The target is adenine phosphoribosyltransferase.

Target sequence: MTSLRPEDFATTPDWPKPGVLFYDIGPVMRDAALLATTTGELIDLSRELVGDVDYVVAPEARGFLFGPALAVALGAGFIPARKPDKLPPKTSSADYALEYGVEQLHIHDHELDGARVLIHDDLLATGGTACALVELMSRAGAVAVGASFVSEIPSLAGREALAELPVAALVTLG

Starting binder: MTERERRLQLVRIINRFDPEEAEFLEASAELTRKIVGRLKEARANGDAAGAQEIFDFIDENPLKSPNQGAALRLIKSRFSQ

Computed backbone of the complex, before any changes:
Amino acid sequence: MTSLRPEDFATTPDWPKPGVLFYDIGPVMRDAALLATTTGELIDLSRELVGDVDYVVAPEARGFLFGPALAVALGAGFIPARKPDKLPPKTSSADYALEYGVEQLHIHDHELDGARVLIHDDLLATGGTACALVELMSRAGAVAVGASFVSEIPSLAGREALAELPVAALVTLG
Amino acid sequence: MTERERRLQLVRIINRFDPEEAEFLEASAELTRKIVGRLKEARANGDAAGAQEIFDFIDENPLKSPNQGAALRLIKSRFSQ
């Protein structure tokens, strides 16, 4: 009865800018019972979605909220992915790479050769971040076998963008 | 505010997109849905030429959004198998 619901998020209209509605997972994180339930449900969802995995990969920052706990529960390692805005100011840019920053793995490519990886984030919207993680894992020699999320906005076609990769999300937003 | 406008705002916040791109995100989602739909139909009908036309469109029409670019590359890769 205490399953995570959209109403468990706080909302802040017009933040950080006019016309933007911010969904705040803070109330979920601060409530010990809800945090435990959400974590357990995400673990169960992810275990059902994929078989054995060697790693869970999640982007900073909010993918780190549940990603390590998920990895521990699955008996997997955790791979954090960093944003380019954490890079020195001299980073050159390509036009189509400026709006997201899934970059930074400190793992040798041969350490991931053949590894089975679960992609995780707090939200699936258009799927672009998740797709970038799939591409990054592929460059490292790994295989993404599924993607799990705390929340999803289905009208933004993120599942379609992940192109038949197994996808699961705990709650639907919007 | 319409339901559609509310959904665009939600995507902007969580995906860290610029608010000016909010309407672009919905158009990008519609494009994704159409491309995937056509590729699934081509696969079901054994229409390799139809699928190739869509792959060529993806290659020839770079998008301003890096997230959409990554998604289209993944779609092409998965449906090329």
């Amino acid at each position: 009865m205490t399953s995570l619901r959209p109403e468990d998020f706080a909302t802040t209209p017009d933040w950080p800018k006019p016309g933007v509605l911010f969904y705040d997972i803070g109330p979920v994180m601060r409530d010990a019972a809800l945090l435990a339930t959400t974590t357990g449900e995400l673990i169960d969802l992810s275990r059902e979605l994929v078989g054995d995995v060697d790693y869970v990969v999640a982007p900073e920052a909010r993918g780190f909220l549940f990603g390590p706990a998920l990895a521990v529960a699955l008996g997997a390692g955790f791979i954090p992915a960093r944003k380019p805005d954490k890079l020195p100011p001299k980073t050159s840019s390509a036009d189509y790479a400026l709006e997201y920053g899934v970059e930074q793995l400190h793992i040798h490519d041969h350490e991931l050769d053949g590894a089975r990886v679960l992609i995780h984030d707090d939200l699936l919207a258009t799927g672009g971040t998740a797709c970038a993680l799939v591409e990054l894992m592929s460059r490292a020699g790994a295989v993404a076998v599924g993607a799990s999320f705390v929340s999803e906005i289905p009208s933004l076609a993120g599942r379609e963008a992940l192109a038949e990769l197994p996808v699961a999300a705990l709650v639907t937003l919007g | 505010m319409t339901e559609r406008e509310r959904r665009l705002q939600l995507v902007r916040i969580i995906n860290r997109f610029d608010p000016e791109e909010a309407e672009f995100l919905e158009a990008s989602a519609e494009l994704t849905r159409k491309i995937v739909g056509r590729l699934k139909e081509a696969r079901a009908n054994g229409d390799a030429a139809g699928a190739q036309e869509i792959f060529d469109f993806i290659d020839e029409n770079p998008l301003k959004s890096p997230n959409q670019g990554a998604a289209l590359r993944l779609i092409k890769s998965r449906f090329s198998q």

All structures and outcomes here are predictions, with no binding experiments behind them.

The first mutant, Glu20Asp, far outperforms the starting design in silico and becomes the running best. The old glutamate, in a binder loop, has no lasting target contact, while the aspartate grazes target Lys17. The binder also shifts, and its Gln68 gains hydrogen bonds to target Thr126 and the Gly128 backbone, while contacts with target Phe22 and Leu165 disappear. Since the charge is unchanged, the shorter side chain may help by letting the binder settle differently.

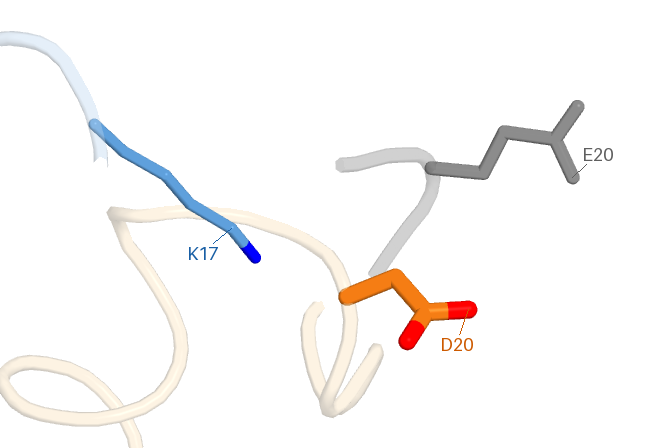
Glu20Asp near target Lys17, with the old binder overlaid on the new pose, the old side chain gray, the new one orange and the target blue. Here and below, any dashes link polar atoms that lie close in one sampled model; the text follows the consensus of the predictions, so the two can differ.

Pro19Glu + Lys34Leu + Asn67Asp is predicted to be beneficial, and all three are carried forward. Position 19 gives up a faint contact with target Lys17, and position 34 stays off the interface. In helix 4, Asp67 lies against target Gly128 and hydrogen-bonds to Thr129, just as asparagine does. Binder Glu21 now meets target Lys17 and Val20, but binder Gln68 loses its hydrogen bonds. No single mutation can be credited.

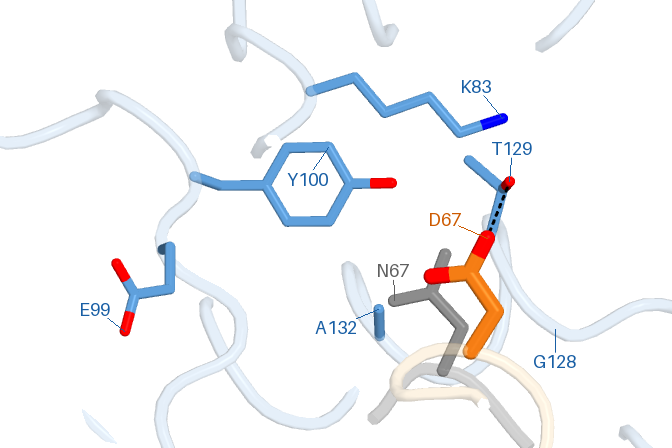
Asn67Asp among target residues including Gly128, Thr129 and Ala132.

With Ala70Asn, predicted affinity falls. The helix 4 alanine nestles against target Cys131 and Ala132, whereas asparagine keeps only Ala132. Its binder neighbours suffer too: Asp67 loses its hydrogen bond, Ala71 its Cys131 contact, and Arg73 its salt bridge to target Glu135. A larger, polar group probably fits poorly against this target helix, and gains elsewhere, including a salt bridge from binder Glu21 to target Lys17, do not compensate.

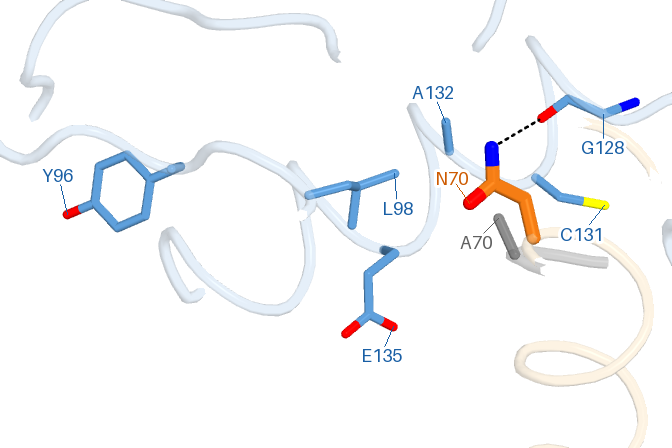
Ala70Asn beside target Cys131, Ala132 and Glu135.

Computed binding goes down sharply for Gln68Glu + Ala70Pro + Phe79Gly. Beforehand, Ala70 sits against the target helix, Gln68 brushes target Thr126, and Phe79 skims target Ala163 and Glu164. The mutant cannot be placed reliably, so its contacts are unknown. Proline and glycine both tend to destabilize helices, making damage to helix 4 a plausible cause.

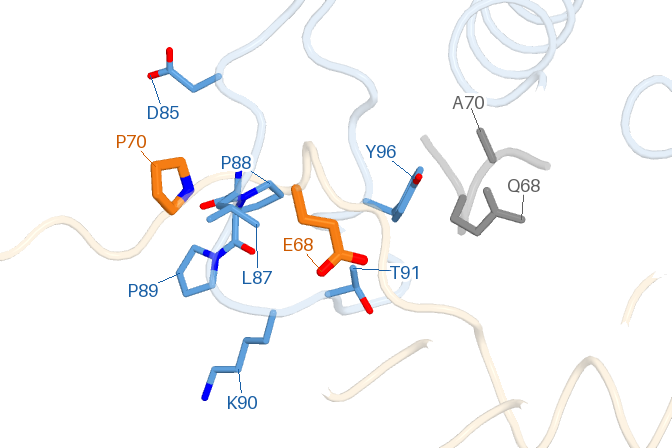
Ala70Pro and Gln68Glu overlaid on the earlier design's pose, with target residues including Asp85, Leu87 and Tyr96.

Arg73Lys underperforms the running best in silico. Lysine preserves the salt bridge from helix 4 to target Glu135 and rests against that residue, but its positive charge lies near target Arg139. Repulsion may contribute, though proximity alone does not establish a penalty.

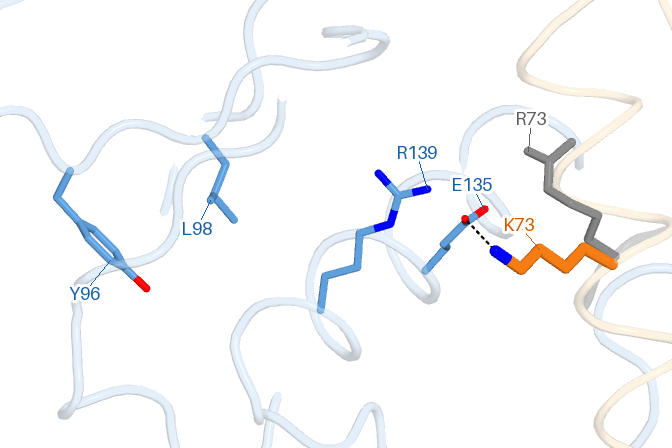
Arg73Lys with target Tyr96, Leu98, Glu135 and Arg139.

Leu25Tyr + Asp67Glu + Ala70Tyr is predicted to be strongly deleterious. In helix 2, Tyr25 firms up leucine's marginal contacts with target Val20, Thr126 and Leu156. Glu67 trades the hydrogen bond to target Thr129 for bonds to Thr126 and the Gly128 backbone. Tyr70 keeps alanine's partners, reaches target Glu135 and hydrogen-bonds to the Ala97 backbone. Meanwhile, binder Glu21 and Ala22 lose touch with target Val20 and Gly19, respectively. The added bulk may disturb the overall fit, but the contacts do not readily explain so large a drop.

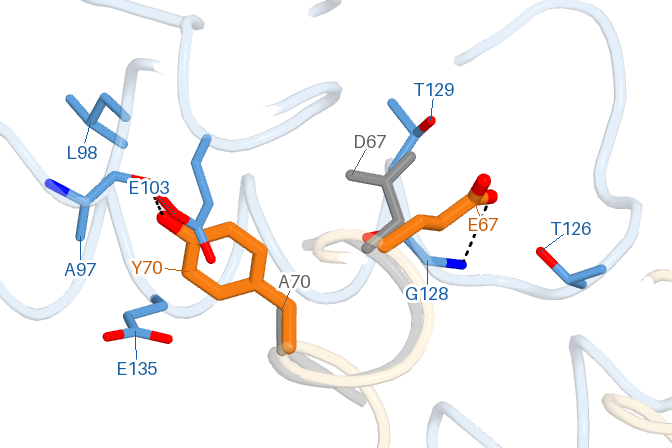
Ala70Tyr and Asp67Glu near target Ala97, Thr126, Gly128, Thr129 and Glu135.

For Ala22Tyr + Lys64Asn + Ala71Ile, predicted affinity falls. Position 22 moves from target Gly19 to Val20, and loop position 64 remains out of contact. Where Ala71 meets only target Cys131, isoleucine also reaches Thr126, Gly127, Gly128 and Ala161. The binder shifts, losing the Asp67 hydrogen bond and contacts made by its Glu21 and Ile75. The larger side chains may be levering it out of position.

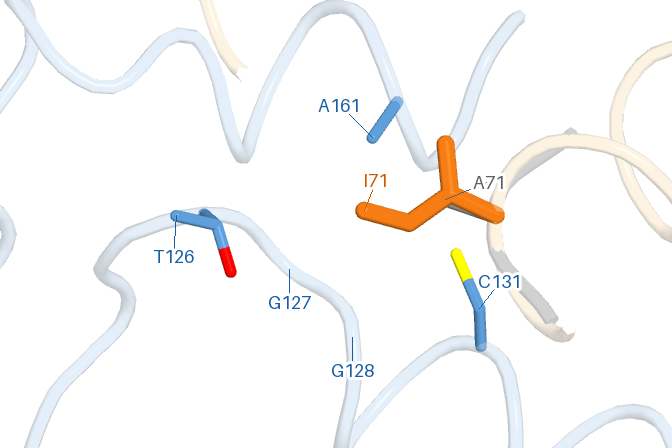
Ala71Ile with target Thr126, Gly127, Gly128, Cys131 and Ala161.

Arg7Met sends computed binding far up and joins the running best. Neither side chain at this helix 1 position holds a target contact in the two designs. Instead, binder Asp20 settles against target Pro16 and Lys17 and forms a salt bridge with the lysine, while binder Glu21 leaves target Val20. The benefit appears indirect, and the contacts do not reveal how methionine brings it about.

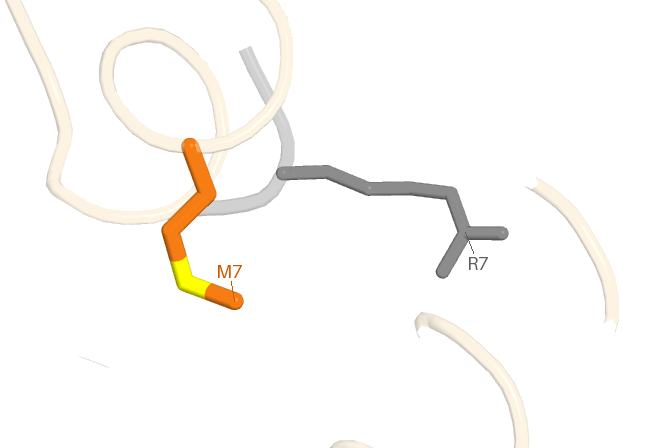
Arg7Met, with the old binder overlaid on the new pose and no target residue near enough to draw.

Asp67Lys + Gly69Phe + Leu74Phe is predicted to be neutral and is not kept. Lys67 loses the hydrogen bond to target Thr129 but reaches Val102 and forms a salt bridge with Glu103. Position 69 stays uninvolved. Phe74 retains leucine's hydrophobic target partners, Cys131, Val134 and Leu162, and adds Leu165. Either these changes are each tolerated or their effects cancel.

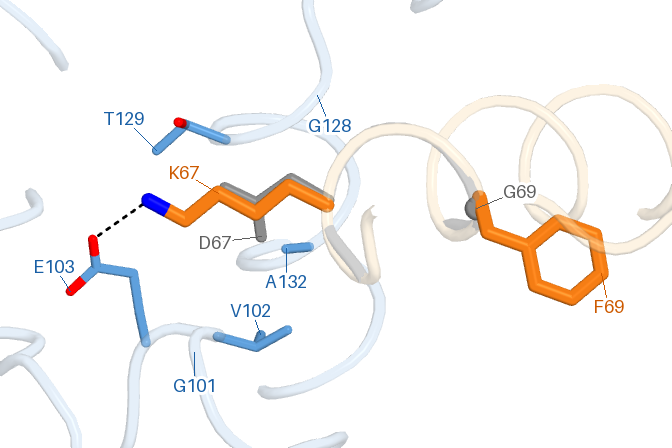
Asp67Lys and Gly69Phe near target Val102, Glu103, Gly128 and Thr129.

Asp20Phe underperforms by a wide margin in silico. It replaces the small acidic residue beside target Pro16 and Lys17 with a bulky, uncharged ring, and no dependable binding arrangement emerges. Because glutamate also trails aspartate here, size probably matters, and charge alone cannot explain the preference.

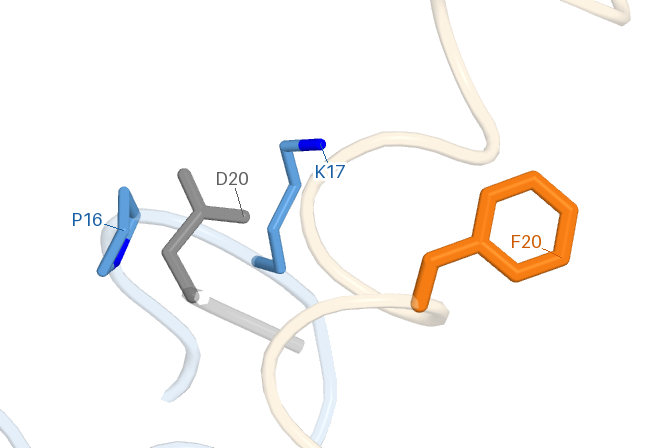
Asp20Phe overlaid on the earlier design's pose, beside target Pro16 and Lys17.

Predicted affinity holds about level with Leu8Lys + Ala22Pro + Pro66Gly, so the running best stands. Position 8 is off the interface either way. Pro22 keeps target Gly19 and adds Val20, while Gly66 gives up target Gly101. Binder Asp20 also loses its salt bridge, which suggests that this bond is dispensable, at least in this combination.

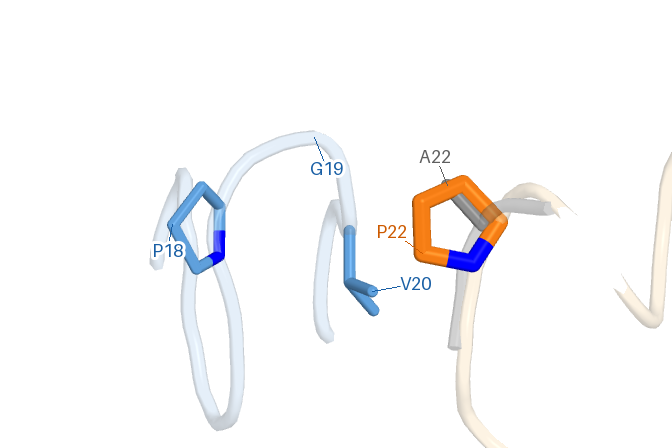
Ala22Pro beside target Pro18, Gly19 and Val20.

Arg73Lys, now made in the Met7 background, is predicted to be neutral and is left behind. Here arginine hydrogen-bonds to target Tyr100 as well as pairing with Glu135. Lysine loses the hydrogen bond, keeps the salt bridge and again approaches target Arg139. The same lysine contacts accompany the earlier decline, so any cost seems to depend on the rest of the binder.

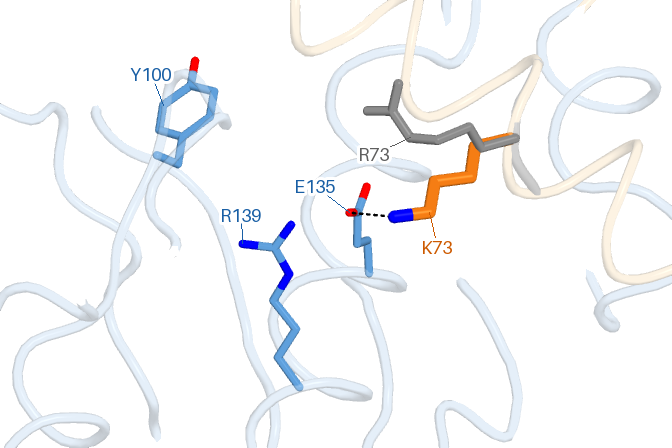
Arg73Lys with target Tyr100, Glu135 and Arg139.

Pro66Leu leaves computed binding essentially unchanged and is not adopted. This residue, early in helix 4, swaps target Gly101 for Leu87, perhaps exchanging one modest contact for another.

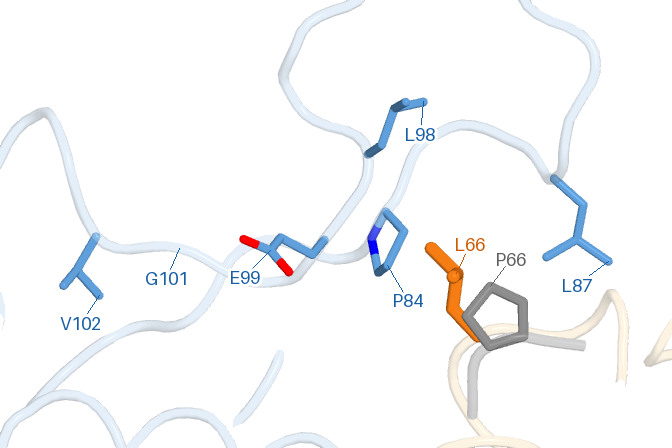
Pro66Leu among target residues including Leu87, Gly101 and Val102.

With Ser28Asp + Ala29Asn + Leu74Ala, predicted affinity falls steeply. In the running best, Ser28 and Ala29 of helix 2 lie against target Thr126 and Leu156, respectively, and Leu74 covers the hydrophobic patch around target Val134. The mutant has no trustworthy placement. Added charge and polarity on helix 2, lost hydrophobic bulk on helix 4, or both could be responsible.

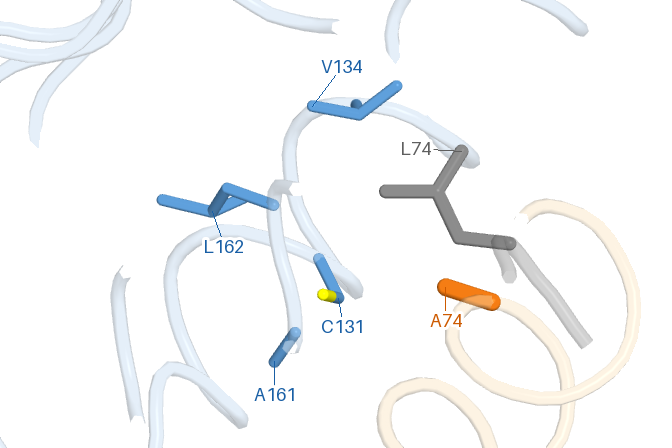
Leu74Ala with target Cys131, Val134, Ala161 and Leu162.

Ala22Thr + Leu25Phe + Arg73Tyr is predicted to be deleterious. Thr22 turns a simple contact with target Gly19 into a hydrogen bond to its backbone, and Phe25 leaves target Val20 for Thr126 and Leu156. Tyr73 leans on target Tyr96 and Glu135 but forfeits arginine's salt bridge and hydrogen bond. That loss is a reasonable suspect, though the three effects cannot be separated.

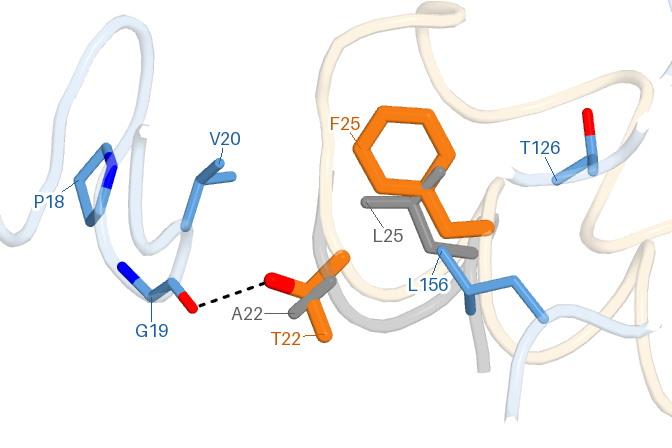
Ala22Thr and Leu25Phe with target Pro18, Gly19, Val20, Thr126 and Leu156.

The overall best carries Arg7Met + Pro19Glu + Glu20Asp + Lys34Leu + Asn67Asp. It far outperforms the start in silico, with a confidently modelled interface.

Final binder: MTERERMLQLVRIINRFDEDEAEFLEASAELTRLIVGRLKEARANGDAAGAQEIFDFIDENPLKSPDQGAALRLIKSRFSQ

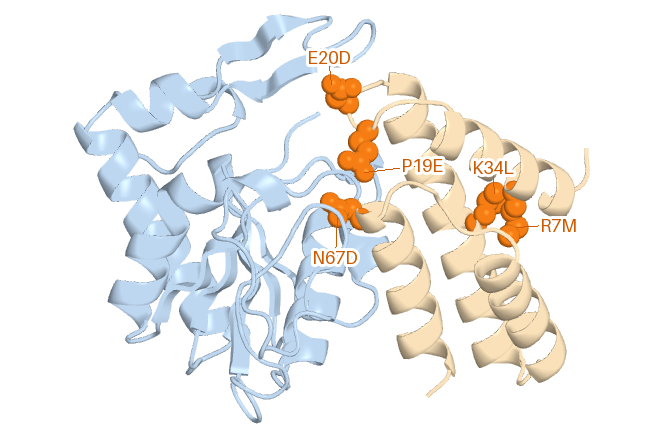
The final complex, with the target pale blue, the binder pale orange and side chains that differ from the start as orange spheres.

Against this target, the predictions favor an acidic binder loop, with Asp18, Asp20 and Glu21 gathered around target Lys17. Aspartate at 20 and methionine at 7 are the individually supported gains, the latter apparently acting indirectly. Along helix 2, the favored design keeps small Ser28 and Ala29 against target Thr126 and Leu156, while binder Thr32, Arg33 and Val36 meet the target stretch from Pro154 to Ala161 and binder Arg43 pairs with target Glu164.

On helix 4, the predictions favor alanine at 70 and, less certainly, at 71 against target Cys131, a large hydrophobic residue at 74, and a positive charge, preferably arginine, at 73 facing target Glu135. Binder Asp67 and Gln68 supply hydrogen bonds, although positions 66 and 67 appear adaptable. The predictions disfavor bulk at 20 and 70 and, on evidence from combined mutations only, helix breakers within helix 4 or a less hydrophobic surface at 28, 29 and 74. Extra contacts alone are no assurance of higher predicted affinity.